# Tuning a nanobody against an ABM domain protein

The starting design is a nanobody that rests CDR2, CDR3 and part of its framework against helices and an adjoining loop of an ABM domain-containing protein from Nitrospinota. Every structure and binding effect described here comes from computation rather than experiment.

Target: MPIIMTARYQVRPQAVDRCKQAIKNLVEYVKENEKGTLYYIANQEILNPYAFLHMMIFQDEVALTMHRSSEAAERFVSVIYPAAIDPLEFKEYNEIGHNFNFGRQ

Starting nanobody: EVQLVESGGGLVQAGGSLRLFCAASGFAVSDYNMAWLRQAPGKRREWVAMIINGHLILYADSVKDRFTISRDNAKNTVSLQMNSLKPEDTAIYFCAAAGRGLFVGLSDYVHWGQGTQVTVSS

Numbering is sequential along each chain, not by an antibody scheme. The binder's W47, M50, I52 and L58 gather around target Y81, which also hydrogen-bonds to the backbone of binder L102 and V104. Binder F103 sits between helical residues and the target's F90. Binder D61 forms salt bridges with target R12 and R18, and binder L106 shares a backbone hydrogen bond with target L88.

Each variant is built on, and compared with, the best design so far: the incumbent.

## H55R

H55, in CDR2, grazes target E74. For the H55R variant, the predicted affinity improves, making it the incumbent. Arginine forms a salt bridge with E74, so its reach and charge probably help. Elsewhere, binder R44 pairs with target D86, while L102 loses a backbone hydrogen bond to target R68.

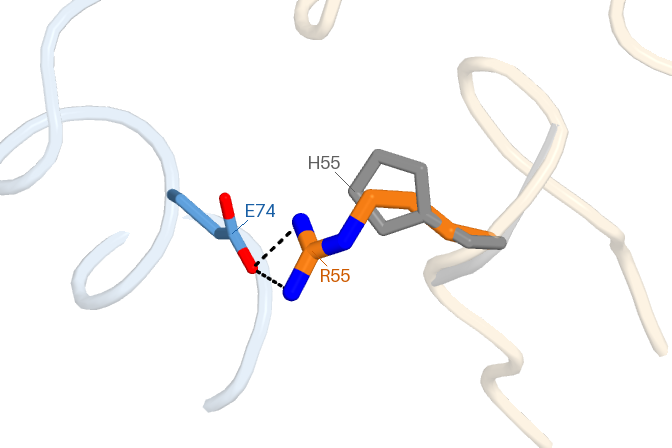
H55R beside target E74, with the old side chain gray, the new one orange and the target blue. Dashes in these pictures mark polar contacts in a single prediction; the discussion ignores those that don't recur across predictions.

## L56Y and L102K

L56, in CDR2, leans on target E74, while L102, in CDR3, lies across target R68, S69, A73 and E74. With both mutations present, modelled binding appears greatly diminished. No reliable pose emerges, and neither mutation can be blamed alone.

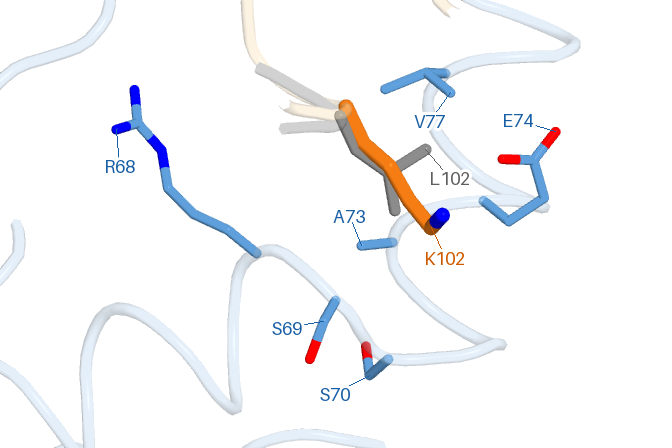
L102K with target R68, S69, A73 and E74.

## V104L

V104, in CDR3, engages target Y81 through its backbone. The model suggests that V104L leaves affinity lower than before. That bond survives, but binder I52 leaves Y81 and L106 loses its bond to target L88. The larger side chain may displace the loop.

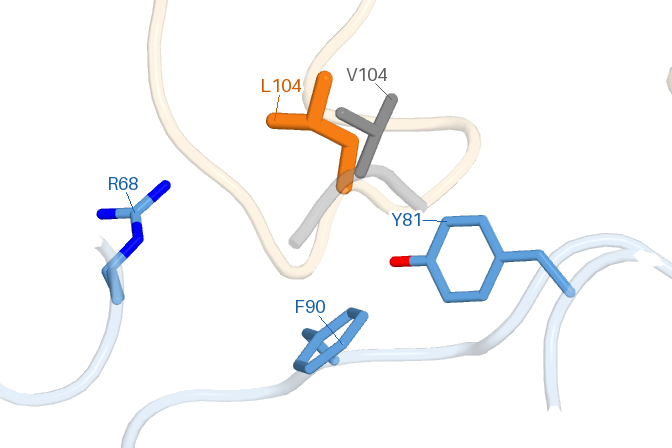
V104L with target R68, Y81 and F90.

## L58V

L58, in CDR2, rests against target V77, S78 and Y81. Predicted binding under L58V is severely impaired. The complex cannot be placed with confidence; valine may be too short to cover this patch.

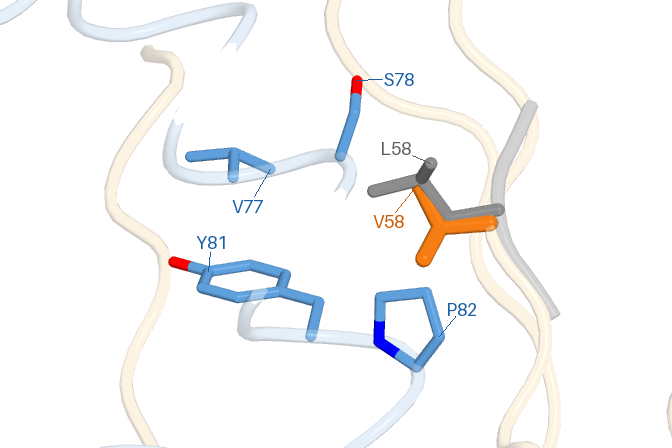
L58V with target V77, S78, Y81 and P82.

## R55H and L58V

This variant replaces the arginine paired with target E74 and again shortens the leucine beside target Y81. The computed binding call is a loss. H55 hydrogen-bonds to E74, and V58 touches target P82 instead of leucine's former partners, consistent with insufficient reach.

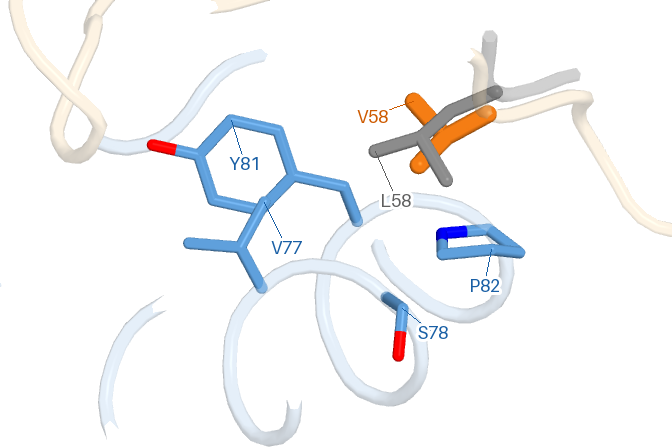
L58V in the double variant, with target V77, S78, Y81 and P82.

## F103H and G105N

In CDR3, F103 nestles among target H67, R68, A73, F76, V77 and F90, while G105 skims target L88 and F90. For this variant, the predicted affinity declines sharply, with no dependable pose. Polarity in a largely hydrophobic pocket, crowding at 105, or both could be responsible.

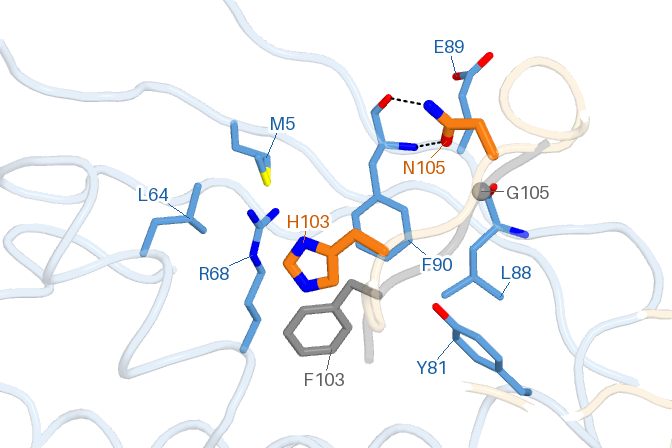
F103H and G105N with target R68, Y81, L88 and F90.

## L102Y and G105D

L102 covers the target around A73, and G105 lies lightly against target F90. In the presence of these mutations, modelled binding appears diminished. Y102 hydrogen-bonds to target R68 and E74, and D105 to the F90 backbone. However, binder I52 and L106 lose the same interactions as with V104L, which may outweigh the additions.

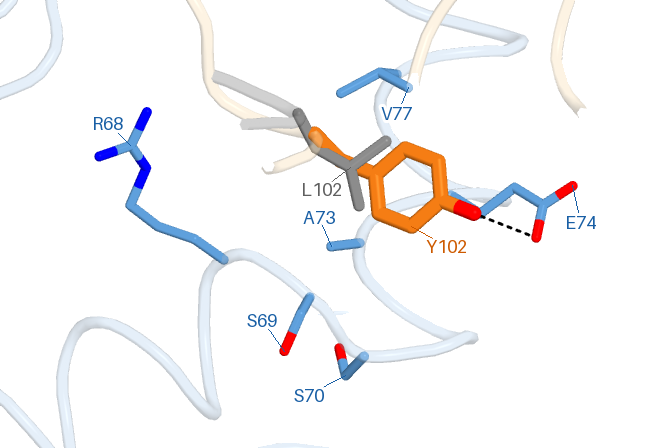
L102Y with target R68, S69, A73 and E74.

## L102R

L102's neighbours include the target's acidic E74. The model suggests that L102R lowers affinity. Arginine makes a salt bridge with E74 and a hydrogen bond to the backbone of target S69, but these may not repay the cost of partly burying a charge.

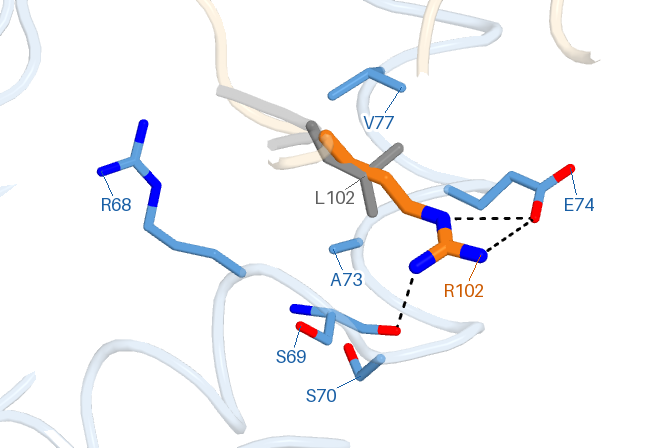
L102R with target R68, S69, A73 and E74.

## Y59W

Y59, in CDR2, only brushes target P82. Predicted binding under Y59W is impaired. Tryptophan makes the same marginal contact, so the contacts do not explain the decline.

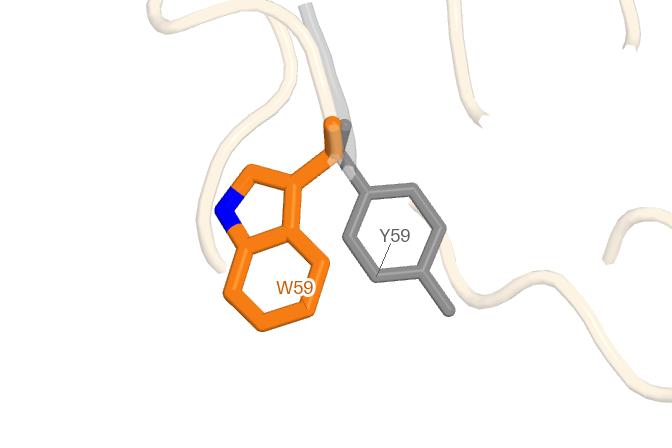
Y59W, with no target residue near enough to draw.

## I52L

I52, in CDR2, belongs to the cluster around target Y81. The computed call for I52L is a gain, and it joins H55R in the incumbent. Leucine keeps the Y81 contact, and binder L102 regains its backbone bond to target R68. Branching farther from the backbone may fit the ring better.

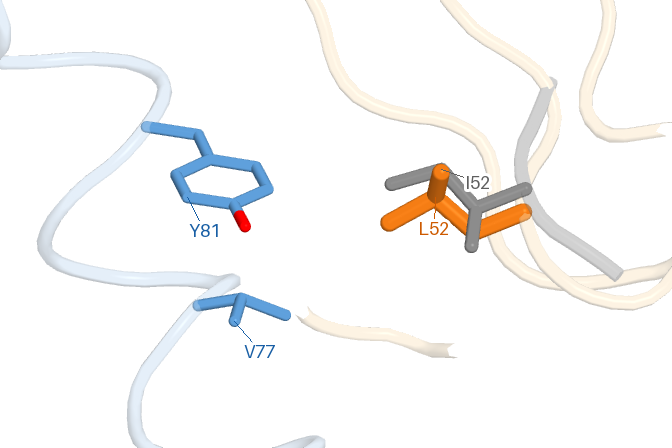
I52L with target V77 and Y81.

## F103Y and S107G

F103 occupies the pocket beside target H67, while S107, also in CDR3, just reaches target F90. For this variant, the predicted affinity improves, and both mutations enter the incumbent.

Y103 adds a hydrogen bond to H67 and keeps the pocket contacts except target F76. G107 has no lasting contact, and L102's bond to target R68 disappears again. A ring with a polar tip plausibly suits this pocket, but the mutations' contributions are not separated.

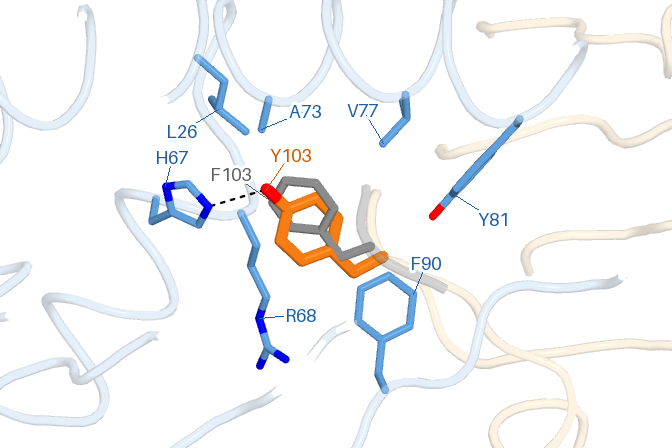
F103Y with target H67, R68, A73, V77 and F90.

## Y59G

This mutation removes the CDR2 ring at a position that grazes target P82. In the presence of Y59G, modelled binding appears essentially unaffected, and the incumbent keeps Y59. The faint contact persists, suggesting that tyrosine contributes little directly, even though tryptophan is poorly tolerated.

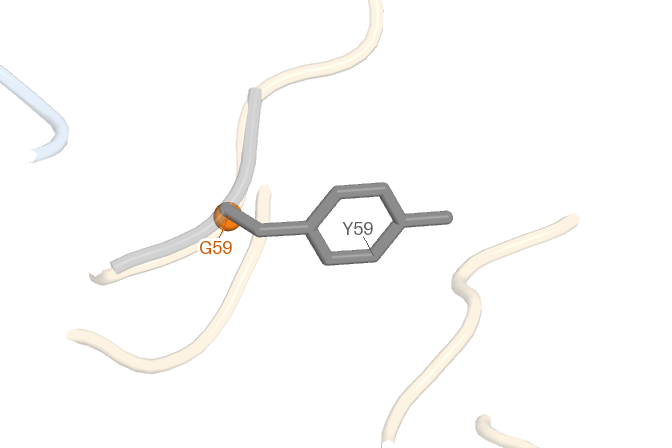
Y59G, with no target residue within drawing range.

## Y103M

Y103 fills the pocket and hydrogen-bonds to target H67. The model suggests that Y103M leaves affinity lower. Methionine reaches target L26 and F76 but gives up that bond and the contacts with V77 and F90. Binder L52 and L102 also lose their hold on target Y81. A flexible chain may brace the site less well than a large ring.

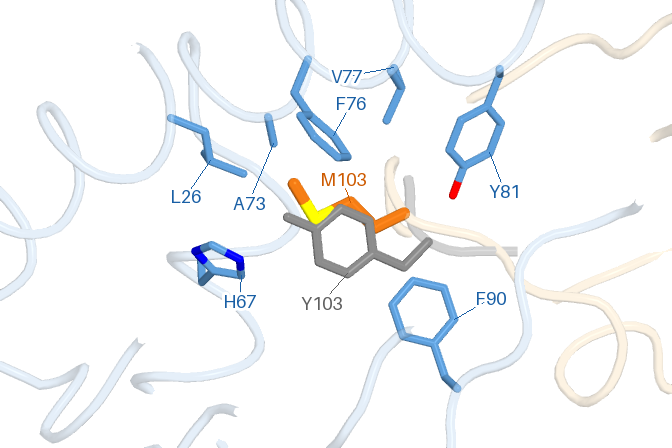
Y103M with target L26, H67, F76, V77 and F90.

## M50V and V104P

Both residues engage target Y81, CDR2's M50 by packing and V104 through its backbone. Predicted binding under this pair is strongly impaired. V50 has no stable contact, and neither P104 nor binder L102 hydrogen-bonds to Y81. Proline's missing amide hydrogen and valine's shorter reach could both contribute.

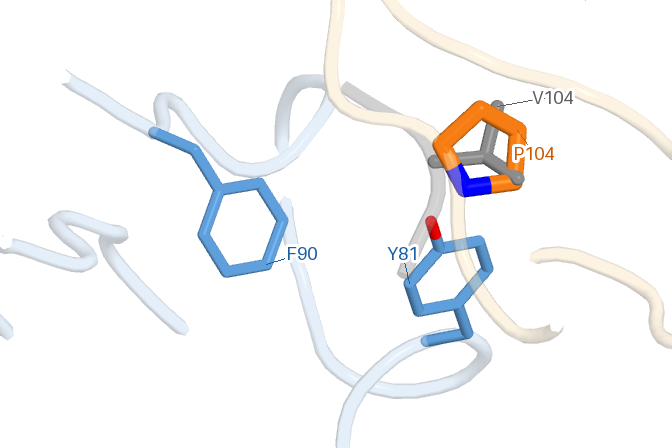
V104P with target Y81 and F90.

## L56N

L56 lies against target E74. The computed binding call for L56N is a loss. Asparagine hydrogen-bonds to E74, but binder M50 and L52 come away from target Y81, apparently a poor exchange.

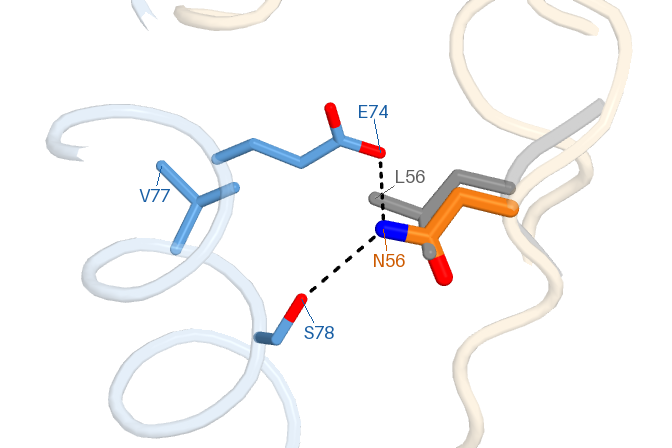
L56N with target E74, V77 and S78.

## L102N and Y103A

L102 covers target S69, A73 and E74, and Y103 fills the adjacent pocket. For this variant, the predicted affinity falls steeply. No trustworthy pose results, plausibly because CDR3 loses so much nonpolar surface at once.

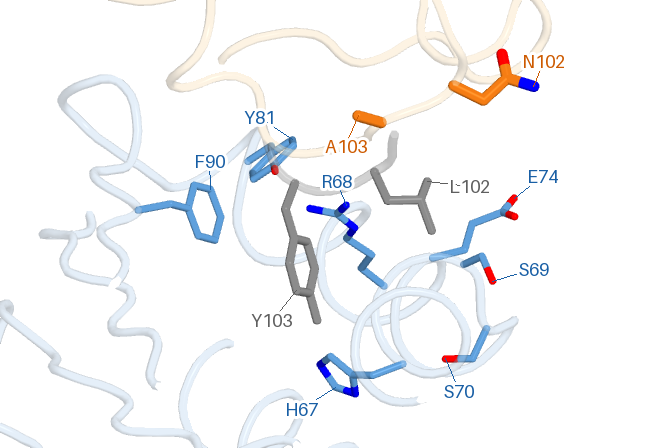
L102N and Y103A laid onto the earlier design's pose, with target H67, R68, S69, E74 and F90.

## L102H

Besides its packing near target A73, L102 bonds to target Y81 through its backbone. With L102H present, modelled binding appears greatly diminished. Histidine retains these interactions and adds hydrogen bonds to the target backbone at R68, S69 and S70, while binder L52 leaves Y81. Burying a polar ring may be costly, though the contacts hardly explain so large a drop.

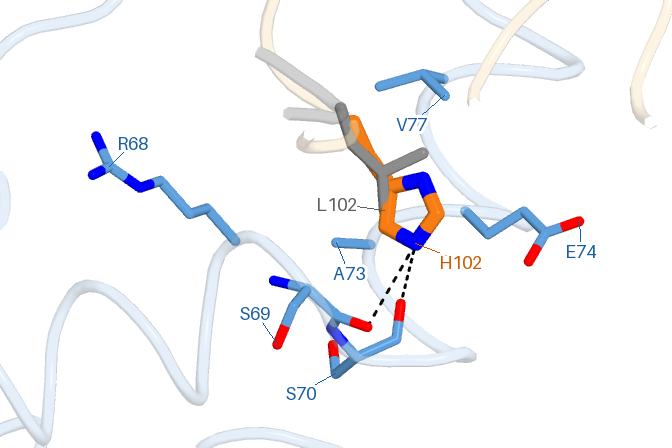
L102H with target R68, S69, S70, A73, E74 and V77.

## V104F

V104 supplies a backbone hydrogen bond to target Y81. The model suggests that V104F leaves affinity far lower. Phenylalanine only skims target Y81, L88 and F90, and both that bond and binder L106's bond to L88 vanish. As with leucine, extra bulk probably unseats the loop.

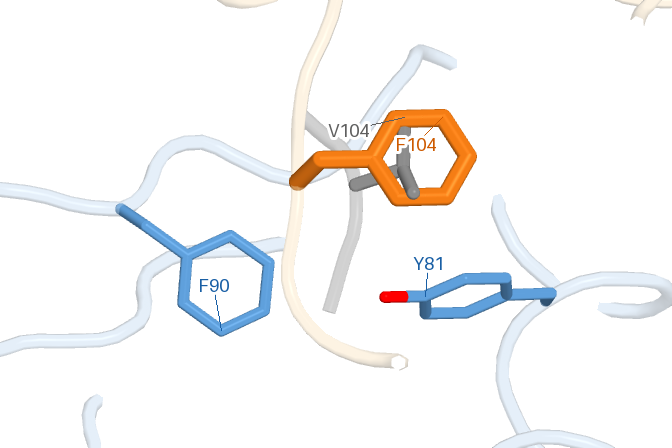
V104F with target Y81 and F90.

## G105A

G105 makes glancing contact with target L88 and F90. Predicted binding under G105A is impaired. Alanine presses against F90, but binder L106 loses its bond to L88, suggesting that even a methyl group disturbs the backbone's approach.

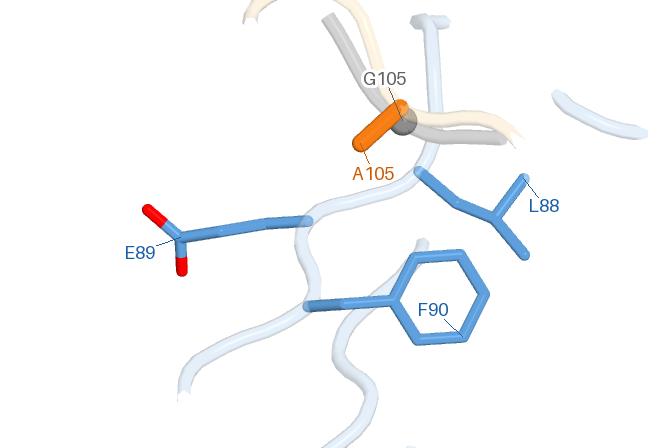
G105A with target L88, E89 and F90.

## The final design

The best design carries H55R, I52L, F103Y and S107G. It is predicted to bind far better than the start, with moderate confidence in the modelled interface.

Final nanobody: EVQLVESGGGLVQAGGSLRLFCAASGFAVSDYNMAWLRQAPGKRREWVAMILNGRLILYADSVKDRFTISRDNAKNTVSLQMNSLKPEDTAIYFCAAAGRGLYVGLGDYVHWGQGTQVTVSS

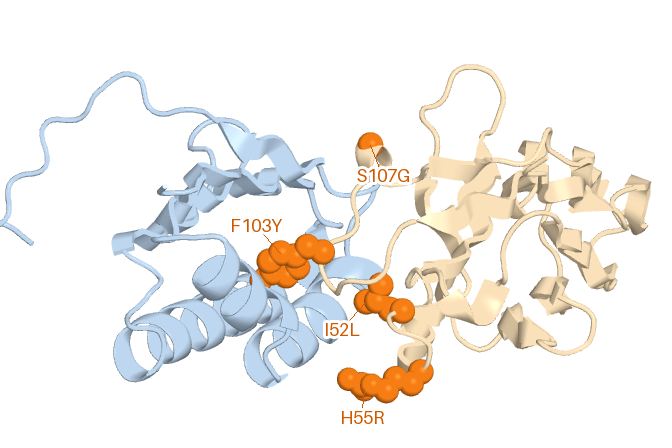
The final complex, with the target pale blue, the binder pale orange and side chains that differ from the start as orange spheres.

## What this target wants

The predictions favor a nonpolar cradle for target Y81, made of binder W47, M50, L52 and L58, with leucine preferred to isoleucine at 52 and to valine at 58. Beside target E74, they favor arginine at 55 and leucine at 56. Framework R44 and D61 supply salt bridges, though neither position is varied.

In CDR3, they favor leucine at 102 and a large aromatic ring at 103, best as tyrosine accompanied by G107. Valine at 104 and glycine at 105 appear to let the loop's backbone bond to target Y81 and L88.

The predictions argue against extra bulk at 104 or 105, polar replacements at 56 or 102, and losing the ring at 103. New hydrogen bonds repeatedly fail to improve predicted binding when the packing around target Y81 or the backbone bond to target L88 gives way.